Substitutions in a minibinder designed against a Bacillota phage protein

Target, a phage protein from Bacillota: MNYDMMLGKYISYAERVLPNDELNEVKHYYKHCEYEMALEGLLIELINTGKYPENFKYDKWEELVVYYDLNNESVFNEDIWDKFVLWEKKFN

Starting binder, 63 residues: NPPFFPSESPEFLEYAVKTFLRFLRREAADDGDDDDDAEEIARAIAGFLPRMLRHRARAARRR

Modelled complex:
């Protein structure tokens, strides 16, 4: 699976739970091939809402997060990996 | 829309700083009280910019 294409699909899965302006910002990073920043921004917004995207499968999202190395280094939020893990475990 | 984005573009840097500041302001508002210090904000930006540039240099190498 091409992870860059998977990220694009997962951005679309967030359309019903994120405010339009924040989602457009994520799409801006994605359009310019800034995938790591797009994914980090997407996670921050989802975690802030406390909601989950359509078709949420936490093992697939975790795979994507690890692929872009957000478990080791981040730009916007130094604790993003820990926050992501807590957020996904609350699903259900 | 170009197929790739110059990592040192002033427009990109401004956009990225705006994103970071929006996150920072949200956390301050979480307390319902905005006693943010201009020096704390400047310090946060000073930490963010090198982290962003280092991350982008590393990501560009992987592409």
């Amino acid at each position: 699976m091409n992870y860059d294409m998977m990220l694009g699909k997962y951005i679309s899965y967030a359309e019903r739970v994120l405010p339009n302006d924040e989602l457009n910002e994520v799409k801006h990073y994605y359009k310019h091939c800034e995938y790591e920043m797009a994914l980090e921004g997407l996670l921050i917004e989802l975690i802030n809402t406390g909601k989950y995207p359509e078709n949420f499968k936490y093992d697939k999202w975790e795979e994507l997060v690890v692929y872009y190395d957000l478990n080791n280094e981040s730009v916007f939020n130094e604790d993003i990996w820990d926050k992501f893990v807590l957020w996904e475990k609350k699903f259900n | 829309n170009p197929p790739f984005f110059p990592s040192e573009s002033p427009e990109f840097l401004e956009y990225a700083v705006k994103t970071f500041l929006r996150f920072l302001r949200r956390e301050a508002a979480d307390d319902g009280d905005d006693d943010d210090d201009a020096e704390e904000i400047a310090r946060a930006i000073a930490g963010f910019l090198p982290r962003m540039l280092r991350h982008r240099a590393r990501a560009a190498r992987r592409r």

The site on the target combined hydrophobic and aromatic residues, including Tyr29, Met37, Ile44, Val75 and Phe76, with many acidic ones, including Glu25, Glu34, Glu36, Glu45, Asp69 and Glu73. The starting binder covered it with two helices. The first lay against the target's Glu25, Tyr29, Glu45 and Phe76, and the second against Met37 and the loop bearing Glu73 and Val75. All structures and outcomes described here were computed, and none was measured experimentally. Each round made one substitution in the current lead, meaning the best design up to that point, and was compared with it.

Round 1. Lysine in place of the binder's Tyr15 was predicted to leave the stability of the complex about the same. The tyrosine, on the first helix, had rested against the target's Glu25, His28 and Tyr29. Lysine kept the contact with His28, gave up Tyr29 and formed a salt bridge with Glu25. The new charge pair may have compensated for the lost aromatic packing. The starting design remained the current lead.

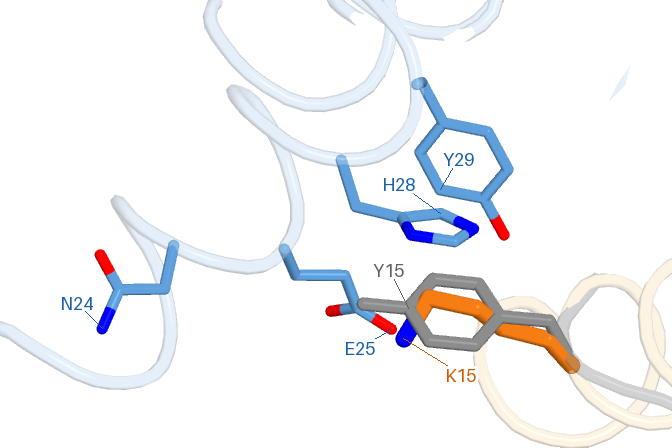
Lysine in place of Tyr15 near the target's Glu25, His28 and Tyr29, with the old side chain in gray, the new one in orange and target residues in blue. Dashes in these pictures mark polar contacts in a single prediction; the text follows the consensus of the predictions, so the two can differ.

Round 2. Valine in place of the binder's Thr19 was predicted to destabilize the complex severely. This first-helix threonine had hydrogen-bonded to the target's Glu25 and Tyr29 while packing against both and against Phe76. With valine, the binder could not be placed reliably on the target. Valine has nearly the shape of threonine but carries a methyl group instead of the hydroxyl, which suggested that the hydrogen bonds were important. The substitution was discarded.

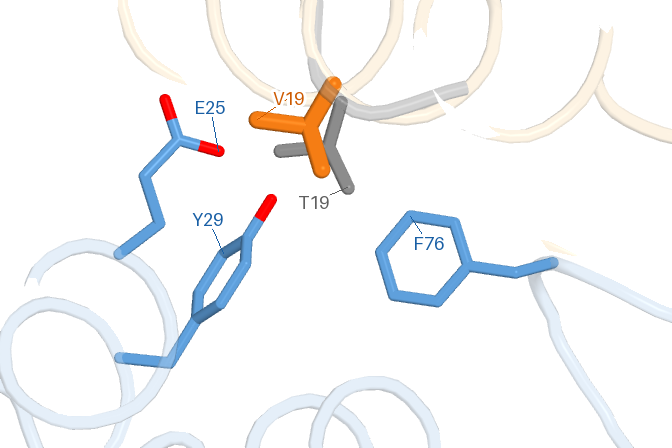
Valine in place of Thr19, with the target's Glu25, Tyr29 and Phe76.

Round 3. With leucine in place of the binder's Phe5, predicted stability was essentially unchanged. The position lay in the N-terminal loop, and neither side chain made lasting contact with the target. At the other end of the binder, Arg63 lost its hydrogen bond to the backbone of the target's Cys33, at no evident cost. The current lead kept phenylalanine.

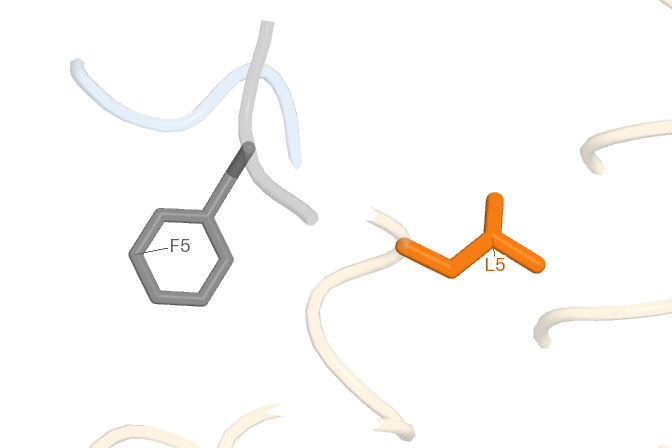
Leucine in place of Phe5, with the old binder laid onto the new pose and no target residue near enough to be drawn.

Round 4. Alanine in place of the binder's Pro50 was predicted to stabilize the complex. Neither residue engaged the target consistently. Elsewhere, the binder's Ser7 gained a hydrogen bond to the target's Glu34, and its Arg63 lost a salt bridge with Glu36. Position 50 lay within the second helix, where proline cannot donate the usual backbone hydrogen bond and alanine is well suited. The benefit may therefore have come from a more regular helix supporting the neighboring interface residues. This design became the current lead, and Ala50 was carried forward.

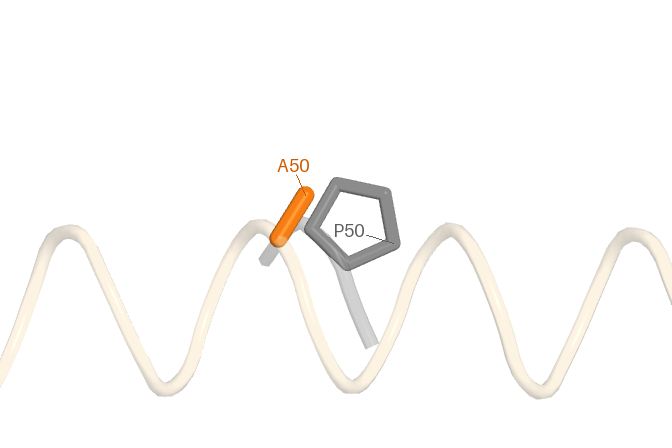
Alanine in place of Pro50, with no target residue close enough to be shown.

Round 5. Glutamate in place of the binder's Leu53 had no appreciable effect on the predicted stability of the complex. Although it belonged to the second helix, this position stayed out of steady contact with the target before and after. That probably explained why a negative charge was tolerated despite the acidic site. Leucine was retained.

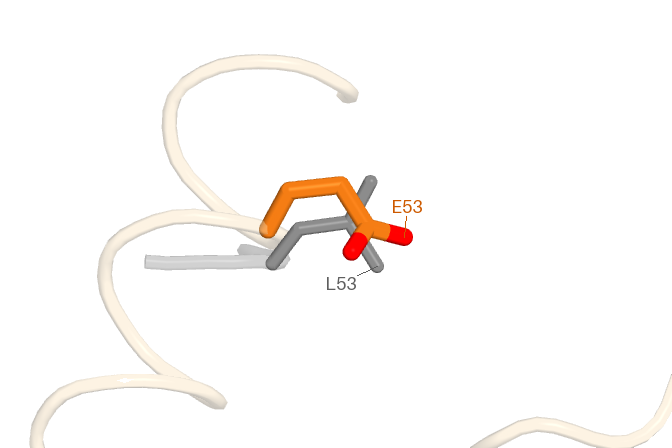
Glutamate in place of Leu53, with no target residue within drawing distance.

Round 6. Tyrosine in place of the binder's Arg56 was predicted neither to stabilize nor to destabilize the complex. This second-helix arginine had paired with the target's Glu34 and touched Met37 in the starting design, but it had no persistent contact in the current lead. Tyrosine packed against Glu34 and hydrogen-bonded to it. Such a bond may be worth little if water can satisfy the same groups equally well. The current lead was unchanged.

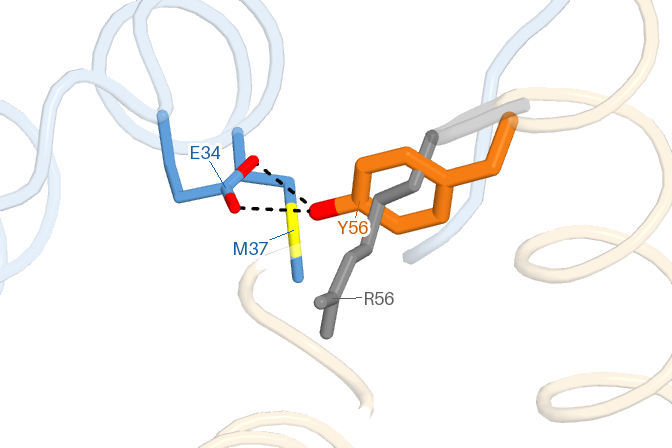
Tyrosine in place of Arg56, beside the target's Glu34 and Met37.

Round 7. Threonine in place of the binder's Ser7 left the complex about as stable as before in the prediction. The serine, in the N-terminal loop, had hydrogen-bonded to the target's Glu34. Threonine preserved that bond and added some packing against the same residue. Both side chains offer a hydroxyl, and the extra methyl group appeared to matter little. Serine stayed in the current lead.

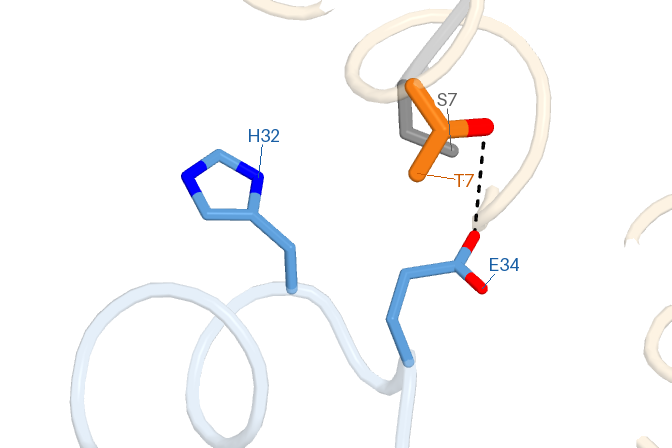
Threonine in place of Ser7, with the target's His32 and Glu34.

Round 8. Threonine in place of the binder's Tyr15 was predicted to destabilize the complex. Like tyrosine, it touched the target's Glu25, His28 and Tyr29, and it added a backbone hydrogen bond to Tyr29, as did the binder's Ala16. The binder's Phe12 also gained contact with the target's His32, and its Lys18 with Glu25. However, the binder's Thr19 stopped packing against Glu25 and Tyr29, and its Phe23 lost contact with Ile44. A short, branched side chain may have reseated the first helix in a way that the longer lysine had not. The substitution was not kept.

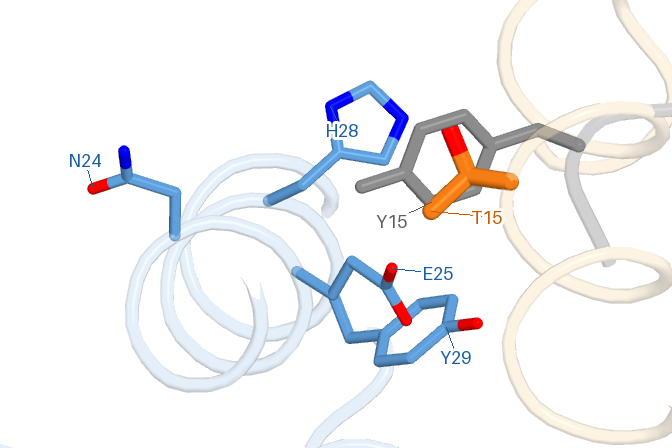
Threonine in place of Tyr15, among the target's Asn24, Glu25, His28 and Tyr29.

Round 9. Leucine in place of the binder's Thr19 produced a large predicted destabilization. No dependable bound arrangement emerged, so there were no new contacts to compare. Leucine, like valine, could not reproduce the threonine's hydrogen bonds to the target's Glu25 and Tyr29. Because hydrophobic residues of different sizes fared similarly, loss of the hydroxyl was the simplest shared explanation. Threonine was retained.

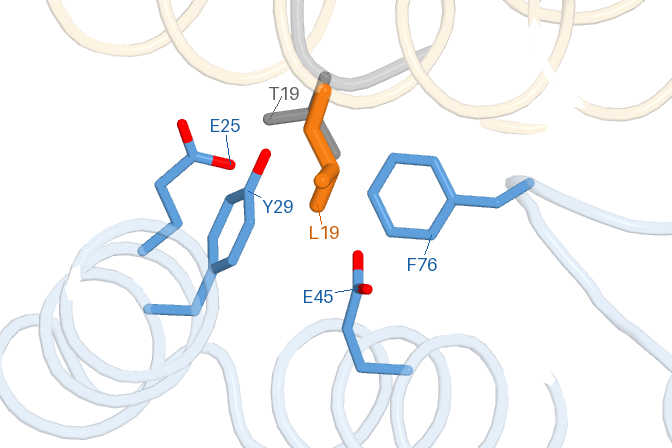
Leucine in place of Thr19, with the target's Glu25, Tyr29, Glu45 and Phe76.

Round 10. With phenylalanine in place of the binder's Arg26, the complex was predicted to be less stable. The arginine, on the first helix, had formed a salt bridge with the target's Glu45 and leaned against Asn48. Phenylalanine kept only the Asn48 contact, and the binder's Arg22 also lost a salt bridge with the target's Glu22. An uncharged ring probably made a poor substitute for a positive charge beside Glu45. The current lead kept arginine.

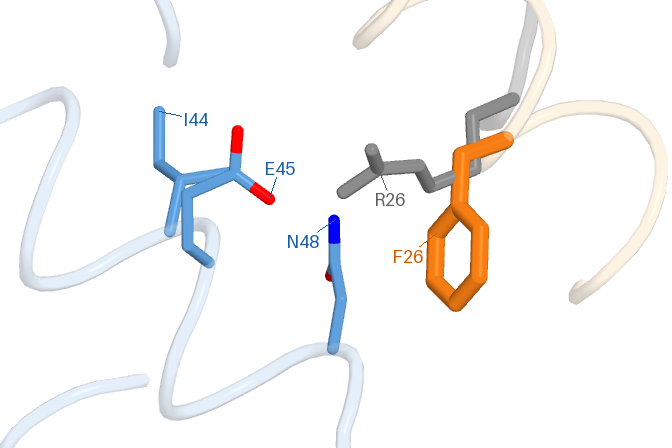
Phenylalanine in place of Arg26, near the target's Ile44, Glu45 and Asn48.

Round 11. Tryptophan in place of the binder's Phe23 was predicted to destabilize the complex greatly. In the current lead, this first-helix phenylalanine sat against the target's Gly41, Ile44 and Phe76. Tryptophan maintained those contacts and added a hydrogen bond to Glu45, so the contacts alone did not account for the result. One possibility was that the larger ring fitted poorly in the hollow over Gly41. The substitution was rejected.

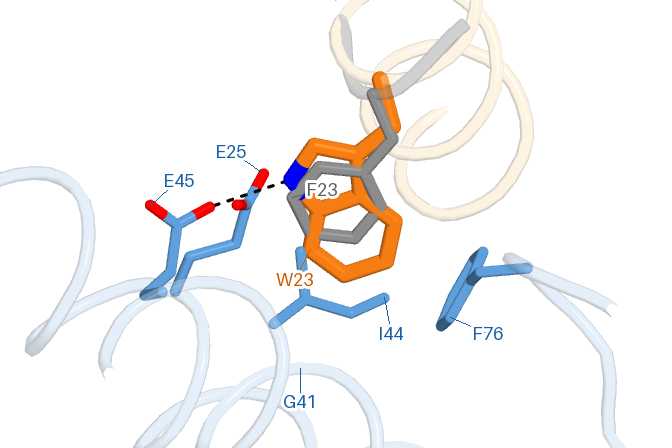
Tryptophan in place of Phe23, with the target's Glu25, Gly41, Ile44, Glu45 and Phe76.

Round 12. Tryptophan in place of the binder's Met52 made little difference to predicted stability. From the second helix, both side chains packed against the target's Met37 and Val75. This hydrophobic patch seemed to have room for a bulkier partner without rewarding it. Methionine remained in the current lead.

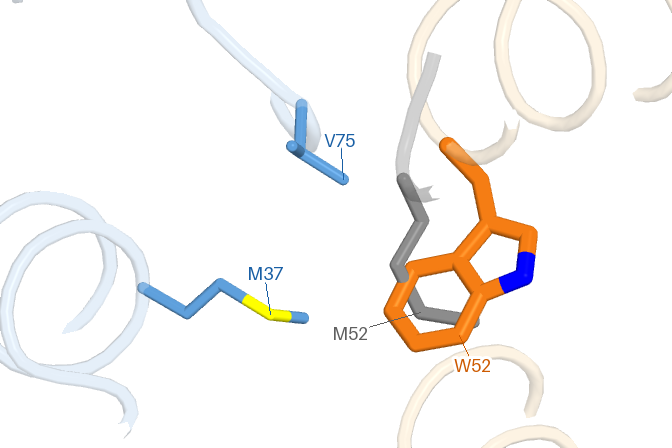
Tryptophan in place of Met52, against the target's Met37 and Val75.

Round 13. Isoleucine in place of the binder's Arg26 was predicted to destabilize the complex. It preserved the contact with the target's Asn48 but could not form the salt bridge with Glu45. The binder's Ser7 also lost its hydrogen bond to the target's Glu34, and its Arg22 lost the salt bridge with the target's Glu22. An aromatic and an aliphatic replacement had now given the same outcome, which pointed to the missing positive charge. Isoleucine was not carried forward.

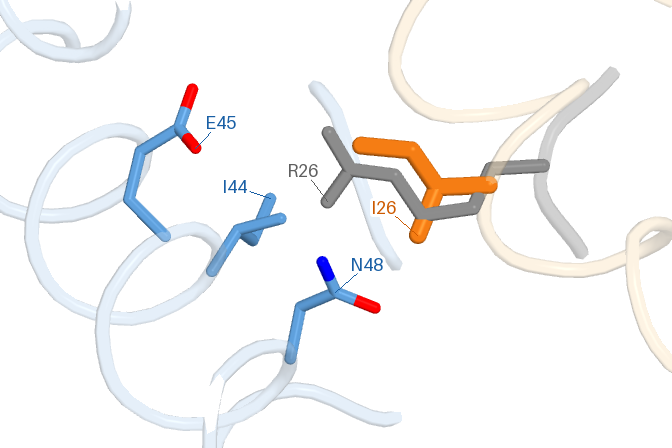
Isoleucine in place of Arg26, with the target's Ile44, Glu45 and Asn48.

Round 14. Isoleucine in place of the binder's Tyr15 lowered the predicted stability of the complex. It still touched the target's Glu25, His28 and Tyr29 and gained a backbone hydrogen bond to Tyr29. The binder's Phe12, Arg22 and Phe23 made new contacts with the target's His28, Glu22 and Asn77, respectively. As in round 8, however, the binder's Thr19 lost its packing against Glu25 and Tyr29, and its Phe23 lost Ile44. Threonine and isoleucine both branch next to the backbone, whereas tyrosine and lysine do not and reach farther, so shape probably mattered more than polarity. Tyrosine was retained.

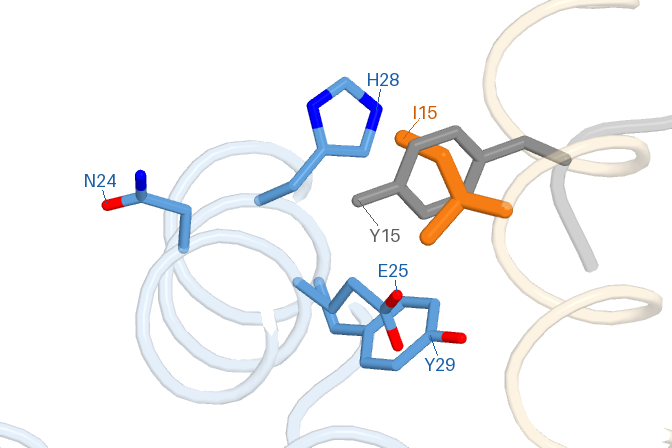
Isoleucine in place of Tyr15, beside the target's Asn24, Glu25, His28 and Tyr29.

Round 15. Proline in place of the binder's Phe48 was predicted to destabilize the complex strongly. The phenylalanine had extended from the second helix onto the target's Val75 and Phe76, and the proline variant yielded no trustworthy binding position. Proline both removed the aromatic ring and was likely to distort the helix, and this round could not separate those effects. The current lead stood.

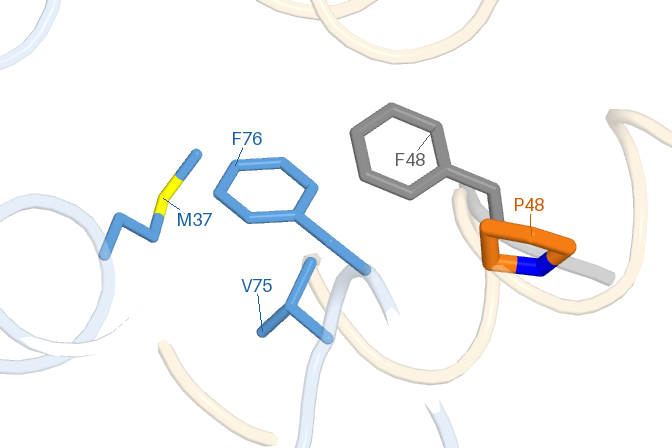
Proline in place of Phe48, with the target's Met37, Val75 and Phe76.

Round 16. Alanine in place of the binder's Arg61 was predicted to stabilize the complex substantially. Neither residue, near the end of the second helix, held a contact with the target. Along that helix, the binder's Phe48 gained packing against the target's Met37, Arg51 against Glu73, and His55 against Asp69. The binder's Met52 lost Val75, and its Arg22 lost the salt bridge with the target's Glu22. The effect was apparently indirect: alanine may have steadied the helix or eased repulsion among its clustered arginines. This design became the current lead.

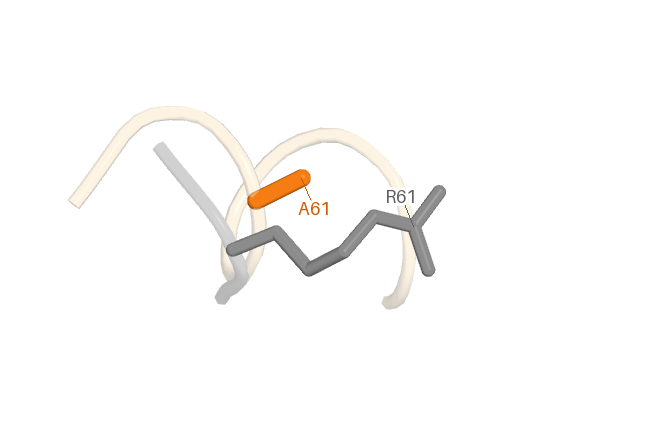
Alanine in place of Arg61, with the old binder laid onto the new pose and no target residue close enough to be drawn.

The best design overall carried alanine in place of both Pro50 and Arg61. Its complex was predicted to be far more stable than the starting one, and its interface was modelled with confidence.

Final binder: NPPFFPSESPEFLEYAVKTFLRFLRREAADDGDDDDDAEEIARAIAGFLARMLRHRARAAARR

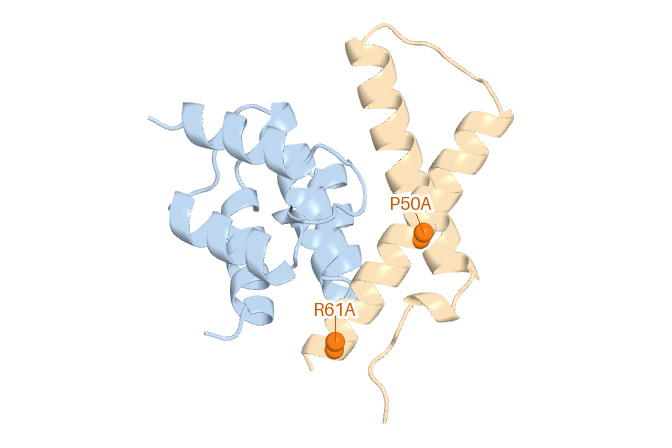
The whole final complex, with the target in pale blue, the binder in pale orange and the side chains that differ from the start as orange spheres.

On the binder's first helix, the predictions favored threonine at position 19, whose hydroxyl bonded to the target's Glu25 and Tyr29, and arginine at 26, whose charge paired with Glu45. They preferred phenylalanine to tryptophan at 23, against Gly41, Ile44 and Phe76, and a long side chain such as tyrosine or lysine at 15. On the second helix, they favored keeping Phe48 against the target's Met37, Val75 and Phe76, while position 52 accepted either large hydrophobic residue tested. The binder's Arg22, Arg51, Arg54, Arg58 and Arg62 formed salt bridges with the acidic surface in the final model, and its Glu27 paired with the target's Lys83, although none of these was substituted.

The predictions disfavored hydrophobic replacements at binder positions 19 and 26, extra bulk at 23, short branched side chains at 15, and proline within the second helix. Added contacts did not by themselves bring a predicted gain. What the predictions favored was preserving the existing polar and aromatic anchors and placing helix-friendly alanine at positions 50 and 61, away from direct contact with the target.